Interviewer: What is the target, and where does the binder sit?

Designer: It is YhbY, a gammaproteobacterial RNA-binding protein involved in ribosome assembly. The binder, a nanobody, is modelled against two helices and their neighboring loops. All structures and outcomes here are computed predictions, untested by experiment.

Interviewer: The target sequence is: MELSERQKRYLRALGHRLQPVVRLGAAGASEAVVQELDRALAHHELLKVKVRAADRRQRDALLARLCEATGAALVLRIGHTALLYRPRPEDPRIKLPPP

The starting nanobody, numbered sequentially rather than by an antibody scheme, is: QVQLQESGGGLVQPGGSLRLSCAASGSVSSIGSVGWYRQDPGKGRELVALITKSGDTYYAGSVKGRFTISRDNAKNTVYLEMSSLKPEDTAVYYCNALVRVSPRKRRFFWGQGTQVTVSS

The two are predicted to dock like this:
């Protein structure tokens, strides 16, 4: 899914104080981890994940795989934490501003 | 039905090279990210290399500089080129691919595994 810069700024502000609800190890992106993340996204729509990785490249590759697997958009990436967004298909809880 | 077919394993001497292939077939228009994992008997699977749909790569420290992952999207195939092989690289190698199974759903599929043995 694609988000405008306006929409990303809105989501960053909304997610600023959130705590990570899913944690991934370096072996990450297993089917079990994806199922856990999928369930959490269905419930929260906007959430943080913490990615335990040896370096930036590992983190980014694992995040890319997680976003691909769940359909989530990457809103923000800082250190070992990423803010992910996936709206409910028919009744989003979070009301995005216009693009 | 989606199937992943690994090939290219075998017996090789230390210092040798092998090229593993993972080809997706069946109801597949394209594959997403692919990871190569390896497994010793009685142990869990270890991520060895990963390539994203866009071509970004990851390598485990134990294989960095010796293994290269690449993809041929036209053939729905991912390769693991292994050089300077060591006895500790001996394992069953599995590919794990994320495949789009419907417009809104993606699933992981595993191959059946291919044995790599590095031995004098």
């Amino acid at each position: 899914m694609e988000l405008s810069e306006r929409q990303k700024r809105y989501l960053r502000a909304l997610g600023h104080r959130l705590q990570p609800v899913v944690r991934l190890g370096a072996a990450g992106a297993s089917e079990a981890v994806v199922q856990e993340l999928d369930r959490a996204l269905a419930h929260h729509e906007l959430l943080k994940v913490k990615v335990r990785a040896a370096d930036r490249r590992q983190r980014d590759a694992l995040l890319a795989r997680l976003c691909e697997a769940t359909g989530a958009a990457l809103v923000l990436r800082i250190g070992h934490t990423a803010l992910l967004y996936r709206p409910r298909p028919e009744d989003p809880r979070i009301k995005l501003p216009p693009p | 039905q989606v199937q992943l077919q690994e090939s290219g394993g075998g017996l090789v001497q230390p210092g040798g090279s092998l090229r593993l292939s993972c080809a997706a077939s069946g109801s597949v228009s394209s594959i997403g990210s692919v990871g190569w994992y390896r497994q010793d008997p009685g142990k869990g699977r270890e991520l060895v290399a990963l390539i994203t749909k866009s071509g970004d790569t990851y390598y485990a420290g134990s294989v960095k500089g010796r293994f290269t992952i690449s993809r041929d999207n036209a053939k729905n195939t991912v390769y693991l080129e292994m050089s300077s092989l060591k006895p500790e690289d001996t394992a069953v190698y599995y590919c794990n691919a994320l495949v789009r199974v419907s417009p809104r759903k993606r699933r992981f599929f595993w191959g059946q595994g291919t044995q790599v043995t590095v031995s004098s």

That is our template until a design improves on it. What happens with G32L+G35K+T52P+F108I?

Designer: In the binder's CDR1, G32 and G35 graze target E68 and R65, respectively. T52 in CDR2 rests on target A61, and F108 in CDR3 covers target E31, V34, R65 and A69. Predicted binding is greatly reduced, with no reliable placement. Lysine near the target's arginine may cause repulsion, but no swap is isolated.

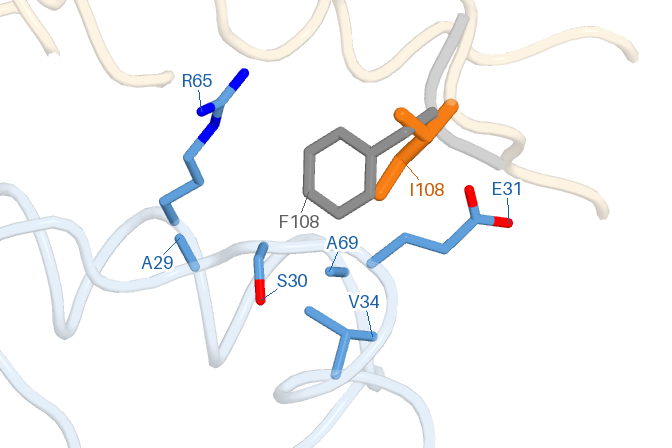
F108I on the template's pose, with the old side chain gray, the new one orange, and target residues including E31, V34 and R65 blue. These views use one predicted model apiece and draw its polar contacts as dashes; the discussion ignores those that don't recur across predictions.

Interviewer: And S33H+K53Y+N96D?

Designer: Binder S33 hydrogen-bonds to target R65 and E68, K53 skims that glutamate, and N96 bonds to that arginine. This is a much poorer predicted binder, and its pose is uncertain. The swaps may disrupt the polar network around target R65.

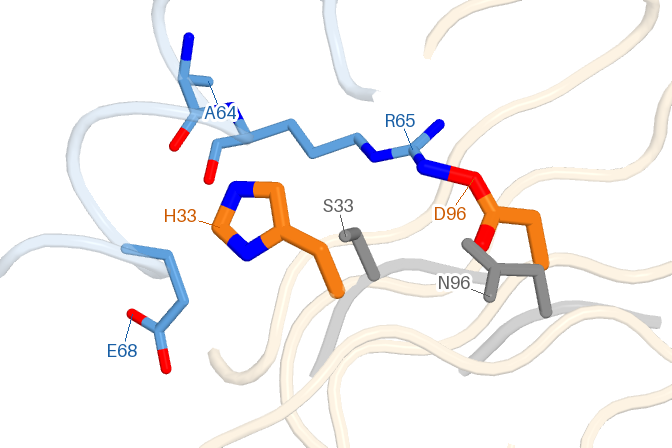
S33H and N96D beside target A64, R65 and E68.

Interviewer: What about L50A+Y58T+L98T?

Designer: Binder L50 lies against target A61 and R65, Y58 hydrogen-bonds to target Q58, and L98 meets target E68 and A69. Computed binding goes down sharply, leaving no dependable pose. Shrinking three side chains probably removes too much packing surface.

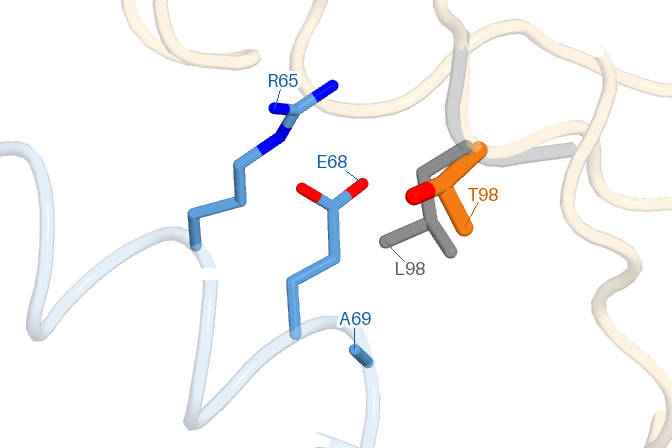
L98T on the template's pose, near target R65, E68 and A69.

Interviewer: How does F108E fare alone?

Designer: The phenylalanine spans both target helices, from E31 and V34 to R65 and A69. Predicted binding is reduced. The glutamate finds no lasting partner, and binder L98 takes up packing against target R65 while binder S33 loses it. In this template, the ring's coverage seems to be missed.

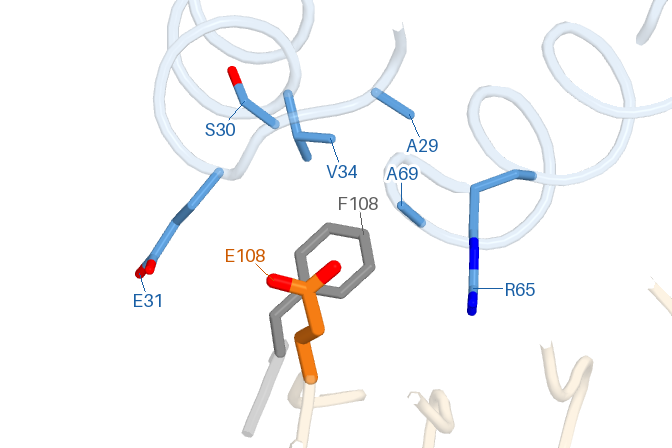
F108E with target E31, V34, R65 and A69.

Interviewer: And L98Y?

Designer: The leucine sits against target E68 and A69. The swap is predicted to be damaging. Tyrosine touches target A69 and hydrogen-bonds to its backbone, but binder R106 no longer rests on target E68. The larger ring may gain its bond at a neighbor's expense.

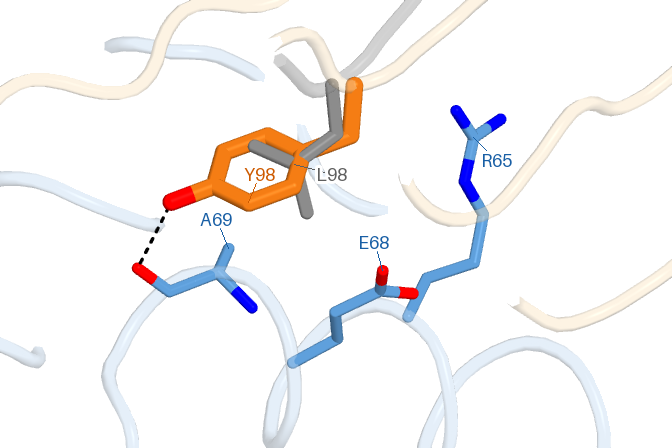
L98Y beside target R65, E68 and A69.

Interviewer: What comes of L50R+Y58P+L98S+R106Y?

Designer: These binder residues line one target helix, touching Q58, A61, R65, E68 and A69 between them. Computed binding goes down steeply, and no trustworthy pose emerges. An arginine facing target R65 and a backbone-constraining proline are both plausible causes.

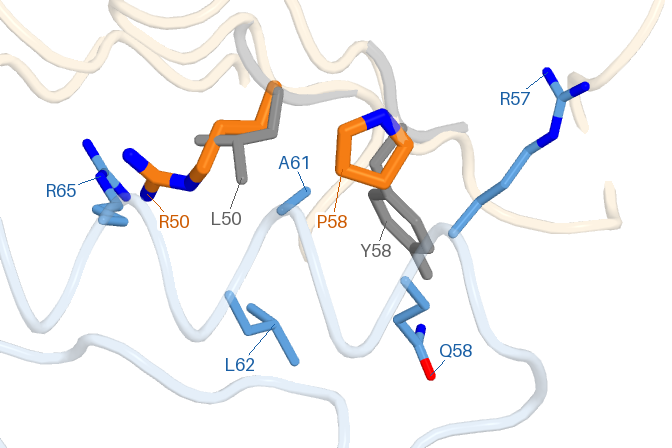
L50R and Y58P on the template's pose, near target Q58, A61 and R65.

Interviewer: And V34Q+G35D+K53H+N96Q?

Designer: Binder V34 and G35 brush target R65, N96 bonds to it, and K53 grazes target E68. The design is a poorer predicted binder. The new D35 forms a salt bridge with target R65, and Q96 bonds to target E31 and R65. However, binder S33 and R106 lose packing, which may outweigh those gains.

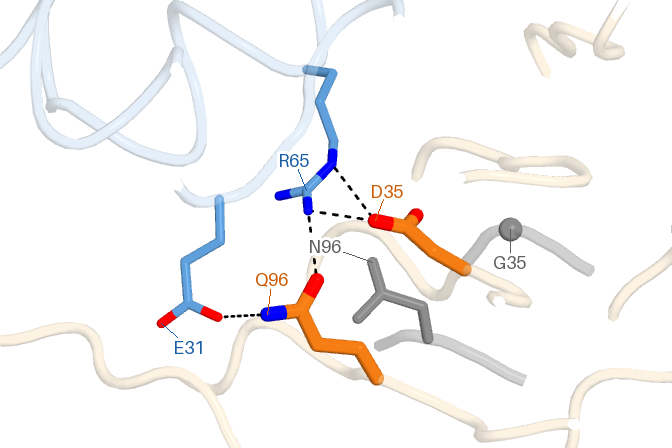
N96Q and G35D with target E31 and R65.

Interviewer: What about L50R+Y58F+F108G?

Designer: The leucine contacts target A61 and R65, the tyrosine bonds to target Q58, and the phenylalanine bridges the helices. Predicted binding is greatly reduced, with no credible placement. Possible causes include repulsion from target R65, the missing hydroxyl and the gap left by glycine.

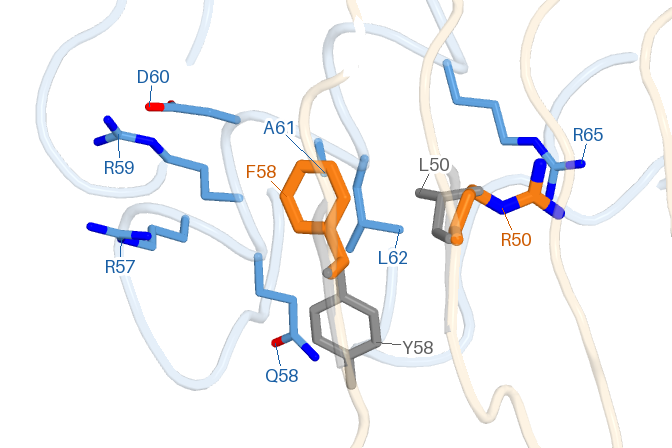
L50R and Y58F on the template's pose, beside target Q58, A61 and R65.

Interviewer: And R106F alone?

Designer: The arginine leans on target E68. Predicted binding is improved, and this design becomes the template. Phenylalanine leans on the same glutamate, suggesting that this contact depends more on packing surface than on opposite charges.

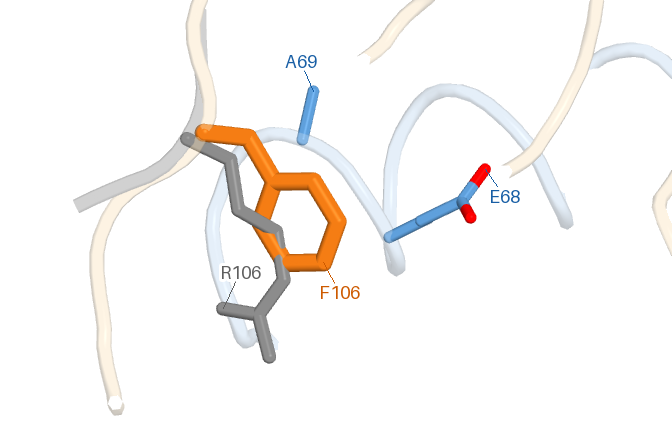
R106F beside target E68 and A69.

Interviewer: From there, what does T52L+Y59F+F108E do?

Designer: Binder T52 touches target A61, Y59 has a backbone hydrogen bond with target Q58, and F108 covers target E31, V34 and R65. Computed binding goes up, so all three swaps join the template.

The pose shifts. Binder L52 now lies across target A64, R65 and E68, while E108 meets target S30 and E31, with a backbone hydrogen bond to the latter. The backbones of binder K53 and S54 take over from S33 in bonding to target E68, and binder Y58 trades target Q58 for D60. The changed surroundings may explain why F108E, damaging alone earlier, is accommodated here, but no single swap can take the credit.

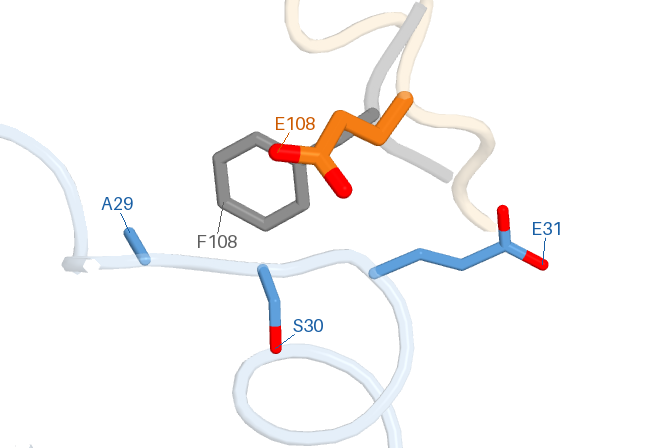
F108E near target A29, S30 and E31, with the old binder laid onto the new pose.

Interviewer: What about Y58L?

Designer: The tyrosine now covers target D60, A61 and A64. The swap is predicted to be severely damaging. Leucine contacts target Q58 instead, and binder L98 and R100 lose contacts with target V34 and A69, respectively. A flat ring probably suits the surface left open by the two small alanines.

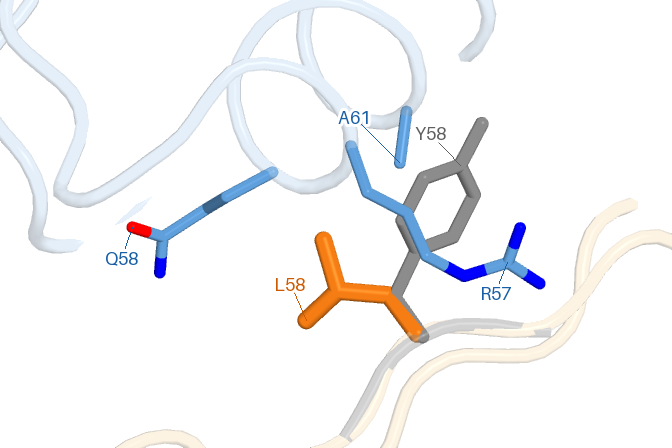
Y58L near target R57, Q58 and A61, with the old binder laid onto the new pose.

Interviewer: And L50V?

Designer: The leucine presses against target A61 and R65. Predicted binding is essentially unchanged, and the template stays. Valine reaches both residues, so a shorter side chain apparently suffices, although some CDR3 contacts disappear.

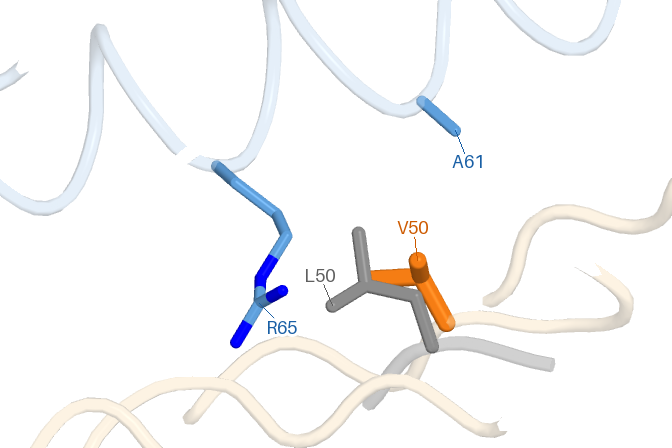
L50V with target A61 and R65.

Interviewer: How about F59N+L98Y+R107S?

Designer: Binder F59 skims target R57, L98 rests on target V34 and R65, and R107 forms a salt bridge with target E31. This is a far poorer predicted binder. The asparagine gains a backbone hydrogen bond with target R57, and the tyrosine bonds to the backbone of target A29, but serine hardly reaches target E31. Losing the salt bridge may matter, though binder S54, Y58 and R100 also lose contacts.

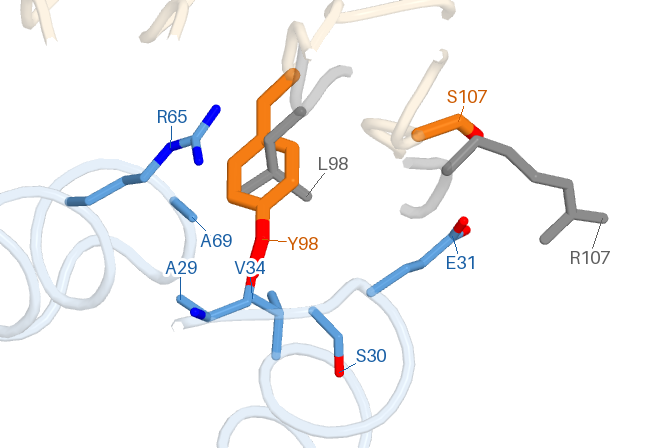
L98Y and R107S with target A29, E31, V34 and R65.

Interviewer: And Y58V+R100E+K105N?

Designer: Binder Y58 covers the target's alanine patch, R100 bonds to the backbone of target A69, and K105 brushes target Q35. Computed binding goes down sharply. In a shifted pose, valine retains only target A61, the other two new residues make no lasting contact, and binder L52 loses packing. Both the missing ring and the charge reversal could contribute.

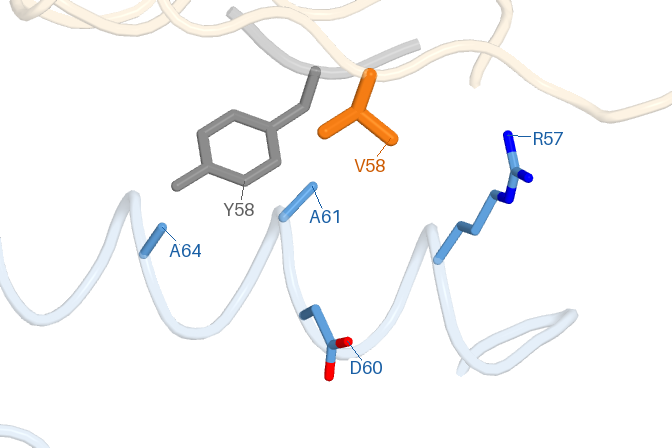
Y58V beside target R57, D60, A61 and A64.

Interviewer: What happens with L52Q+Y58W+F59K?

Designer: The leucine spans target A64, R65 and E68, the tyrosine covers target D60, A61 and A64, and the phenylalanine grazes target R57. Predicted binding is greatly reduced. The pose moves: glutamine makes only glancing contact, tryptophan sits on target R57 and Q58, and lysine has no stable partner. The likely cost is lost nonpolar packing along the helix.

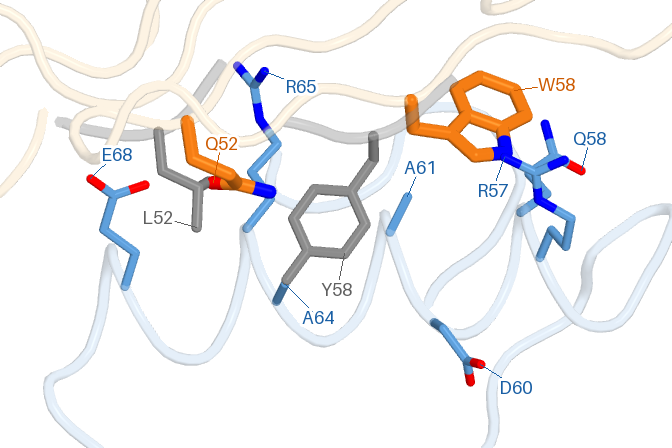
Y58W and L52Q with target R57, Q58, A61, A64 and E68.

Interviewer: And L50I?

Designer: The leucine's partners are still target A61 and R65. Computed binding goes down. Isoleucine keeps both, so the contacts do not explain the result.

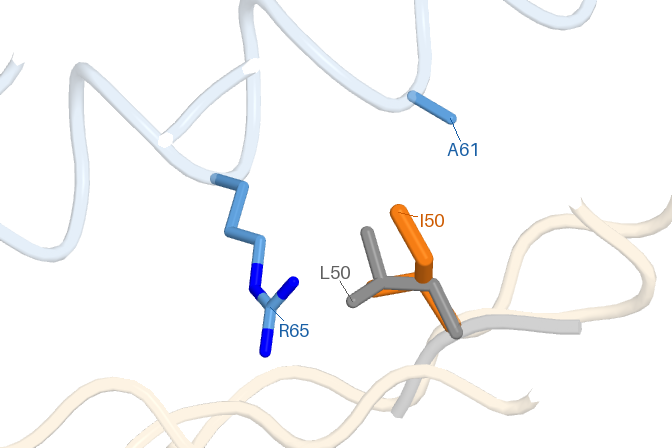
L50I beside target A61 and R65.

Interviewer: What about Y58N?

Designer: This replaces the ring over target D60, A61 and A64. It is predicted to be damaging. Asparagine keeps only A61 of those, although binder F106 gains packing against target Q35. Again, tyrosine's broad coverage seems valuable.

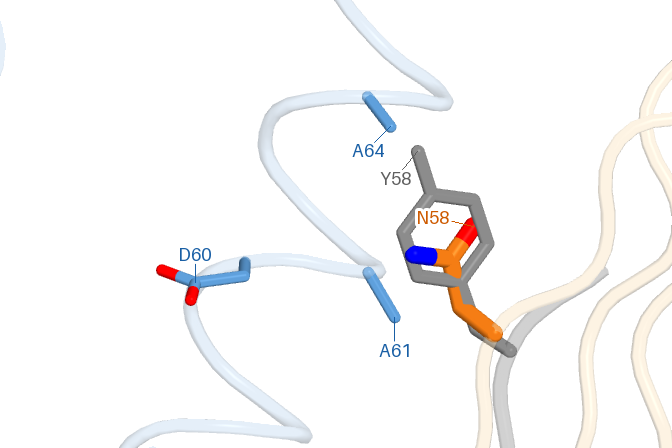
Y58N with target D60, A61 and A64.

Interviewer: How does L50V+F59N+L98Y+V99N fare?

Designer: Binder L50 touches target A61 and R65, F59 skims target R57, and L98 meets target V34 and R65, while V99 has no consistent contact. This is a better predicted binder and becomes the template.

Valine preserves the leucine's contacts, and binder N59 makes a backbone hydrogen bond with target R57. Binder Y98 bonds to the backbone of target A29 while resting on target R65 and A69, and N99 stays unengaged. The binder's framework also gains contacts: Y37 with target A27 and R65, and L47 with the backbone of target A26. Binder Y58 and R104 give some up.

F59N+L98Y fares badly alongside R107S, so keeping that arginine's salt bridge may be the difference, though L50V and V99N could also contribute.

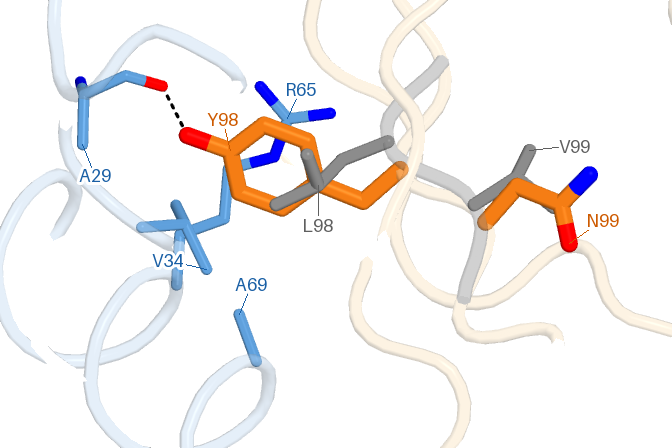
L98Y and V99N with target A29, V34, R65 and A69.

Interviewer: And S33E+G35D+N96I+R100M?

Designer: Binder S33 and N96 hydrogen-bond to target R65, which G35 brushes. Binder R100 forms a salt bridge with target D38 and bonds to the backbone of target A69. Predicted binding is greatly reduced, and the pose is unreliable. Adding acids near the target's arginine apparently cannot make up for disturbing these polar contacts.

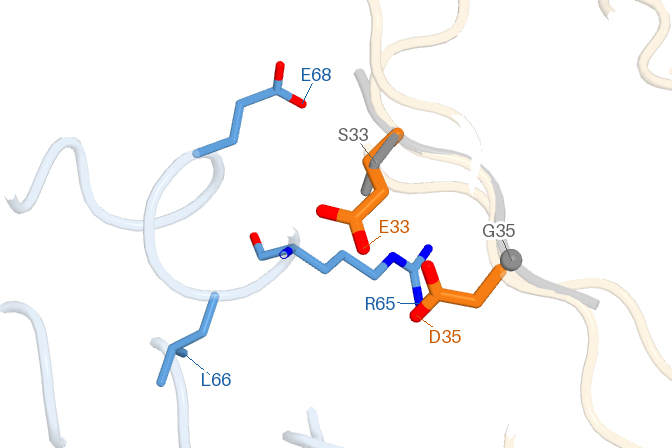
S33E and G35D on the template's pose, near target R65, L66 and E68.

Interviewer: Which design is best overall?

Designer: The one carrying L50V+T52L+Y59N+L98Y+V99N+R106F+F108E. It is a far better predicted binder than the start, with a confidently modelled interface.

Its sequence is: QVQLQESGGGLVQPGGSLRLSCAASGSVSSIGSVGWYRQDPGKGRELVAVILKSGDTYNAGSVKGRFTISRDNAKNTVYLEMSSLKPEDTAVYYCNAYNRVSPRKFREFWGQGTQVTVSS

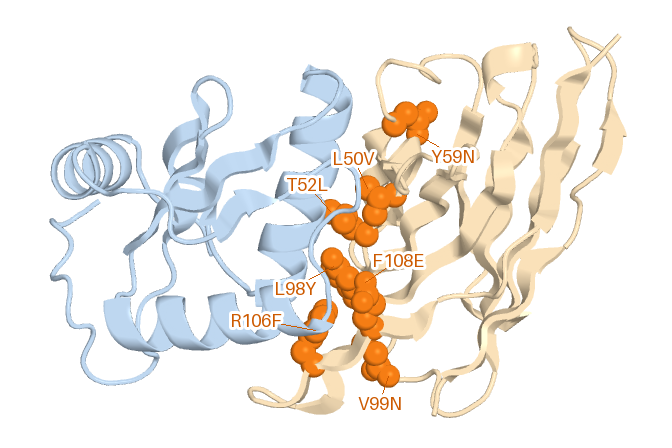
The final complex, with the target pale blue, the binder pale orange, and side chains that differ from the start as orange spheres.

Interviewer: So what does this target want from a binder?

Designer: The predictions favor surrounding target R65 with neutral hydrogen-bonding partners, here binder S33, Y37 and N96, and with packing from V50, L52 and Y98. Binder position 58 has the clearest preference: tyrosine over target A61 and A64 beats both leucine and asparagine. Phenylalanine at binder 106 is the only swap predicted to be advantageous on its own, and it ends up against target E31, V34 and A69.

Around that core, the favored design pairs binder R100 and R107 with target D38 and E31, and adds backbone hydrogen bonds from CDR2 and the framework. Binder Y98 and E108 depend on context, since each reduces predicted binding when placed alone in the starting design.

The predictions argue against replacing binder Y58 or putting isoleucine at 50. Less certainly, because those swaps come in groups, they also disfavor arginine at 50, a charge at 35, and removing the binder's salt-bridging arginines.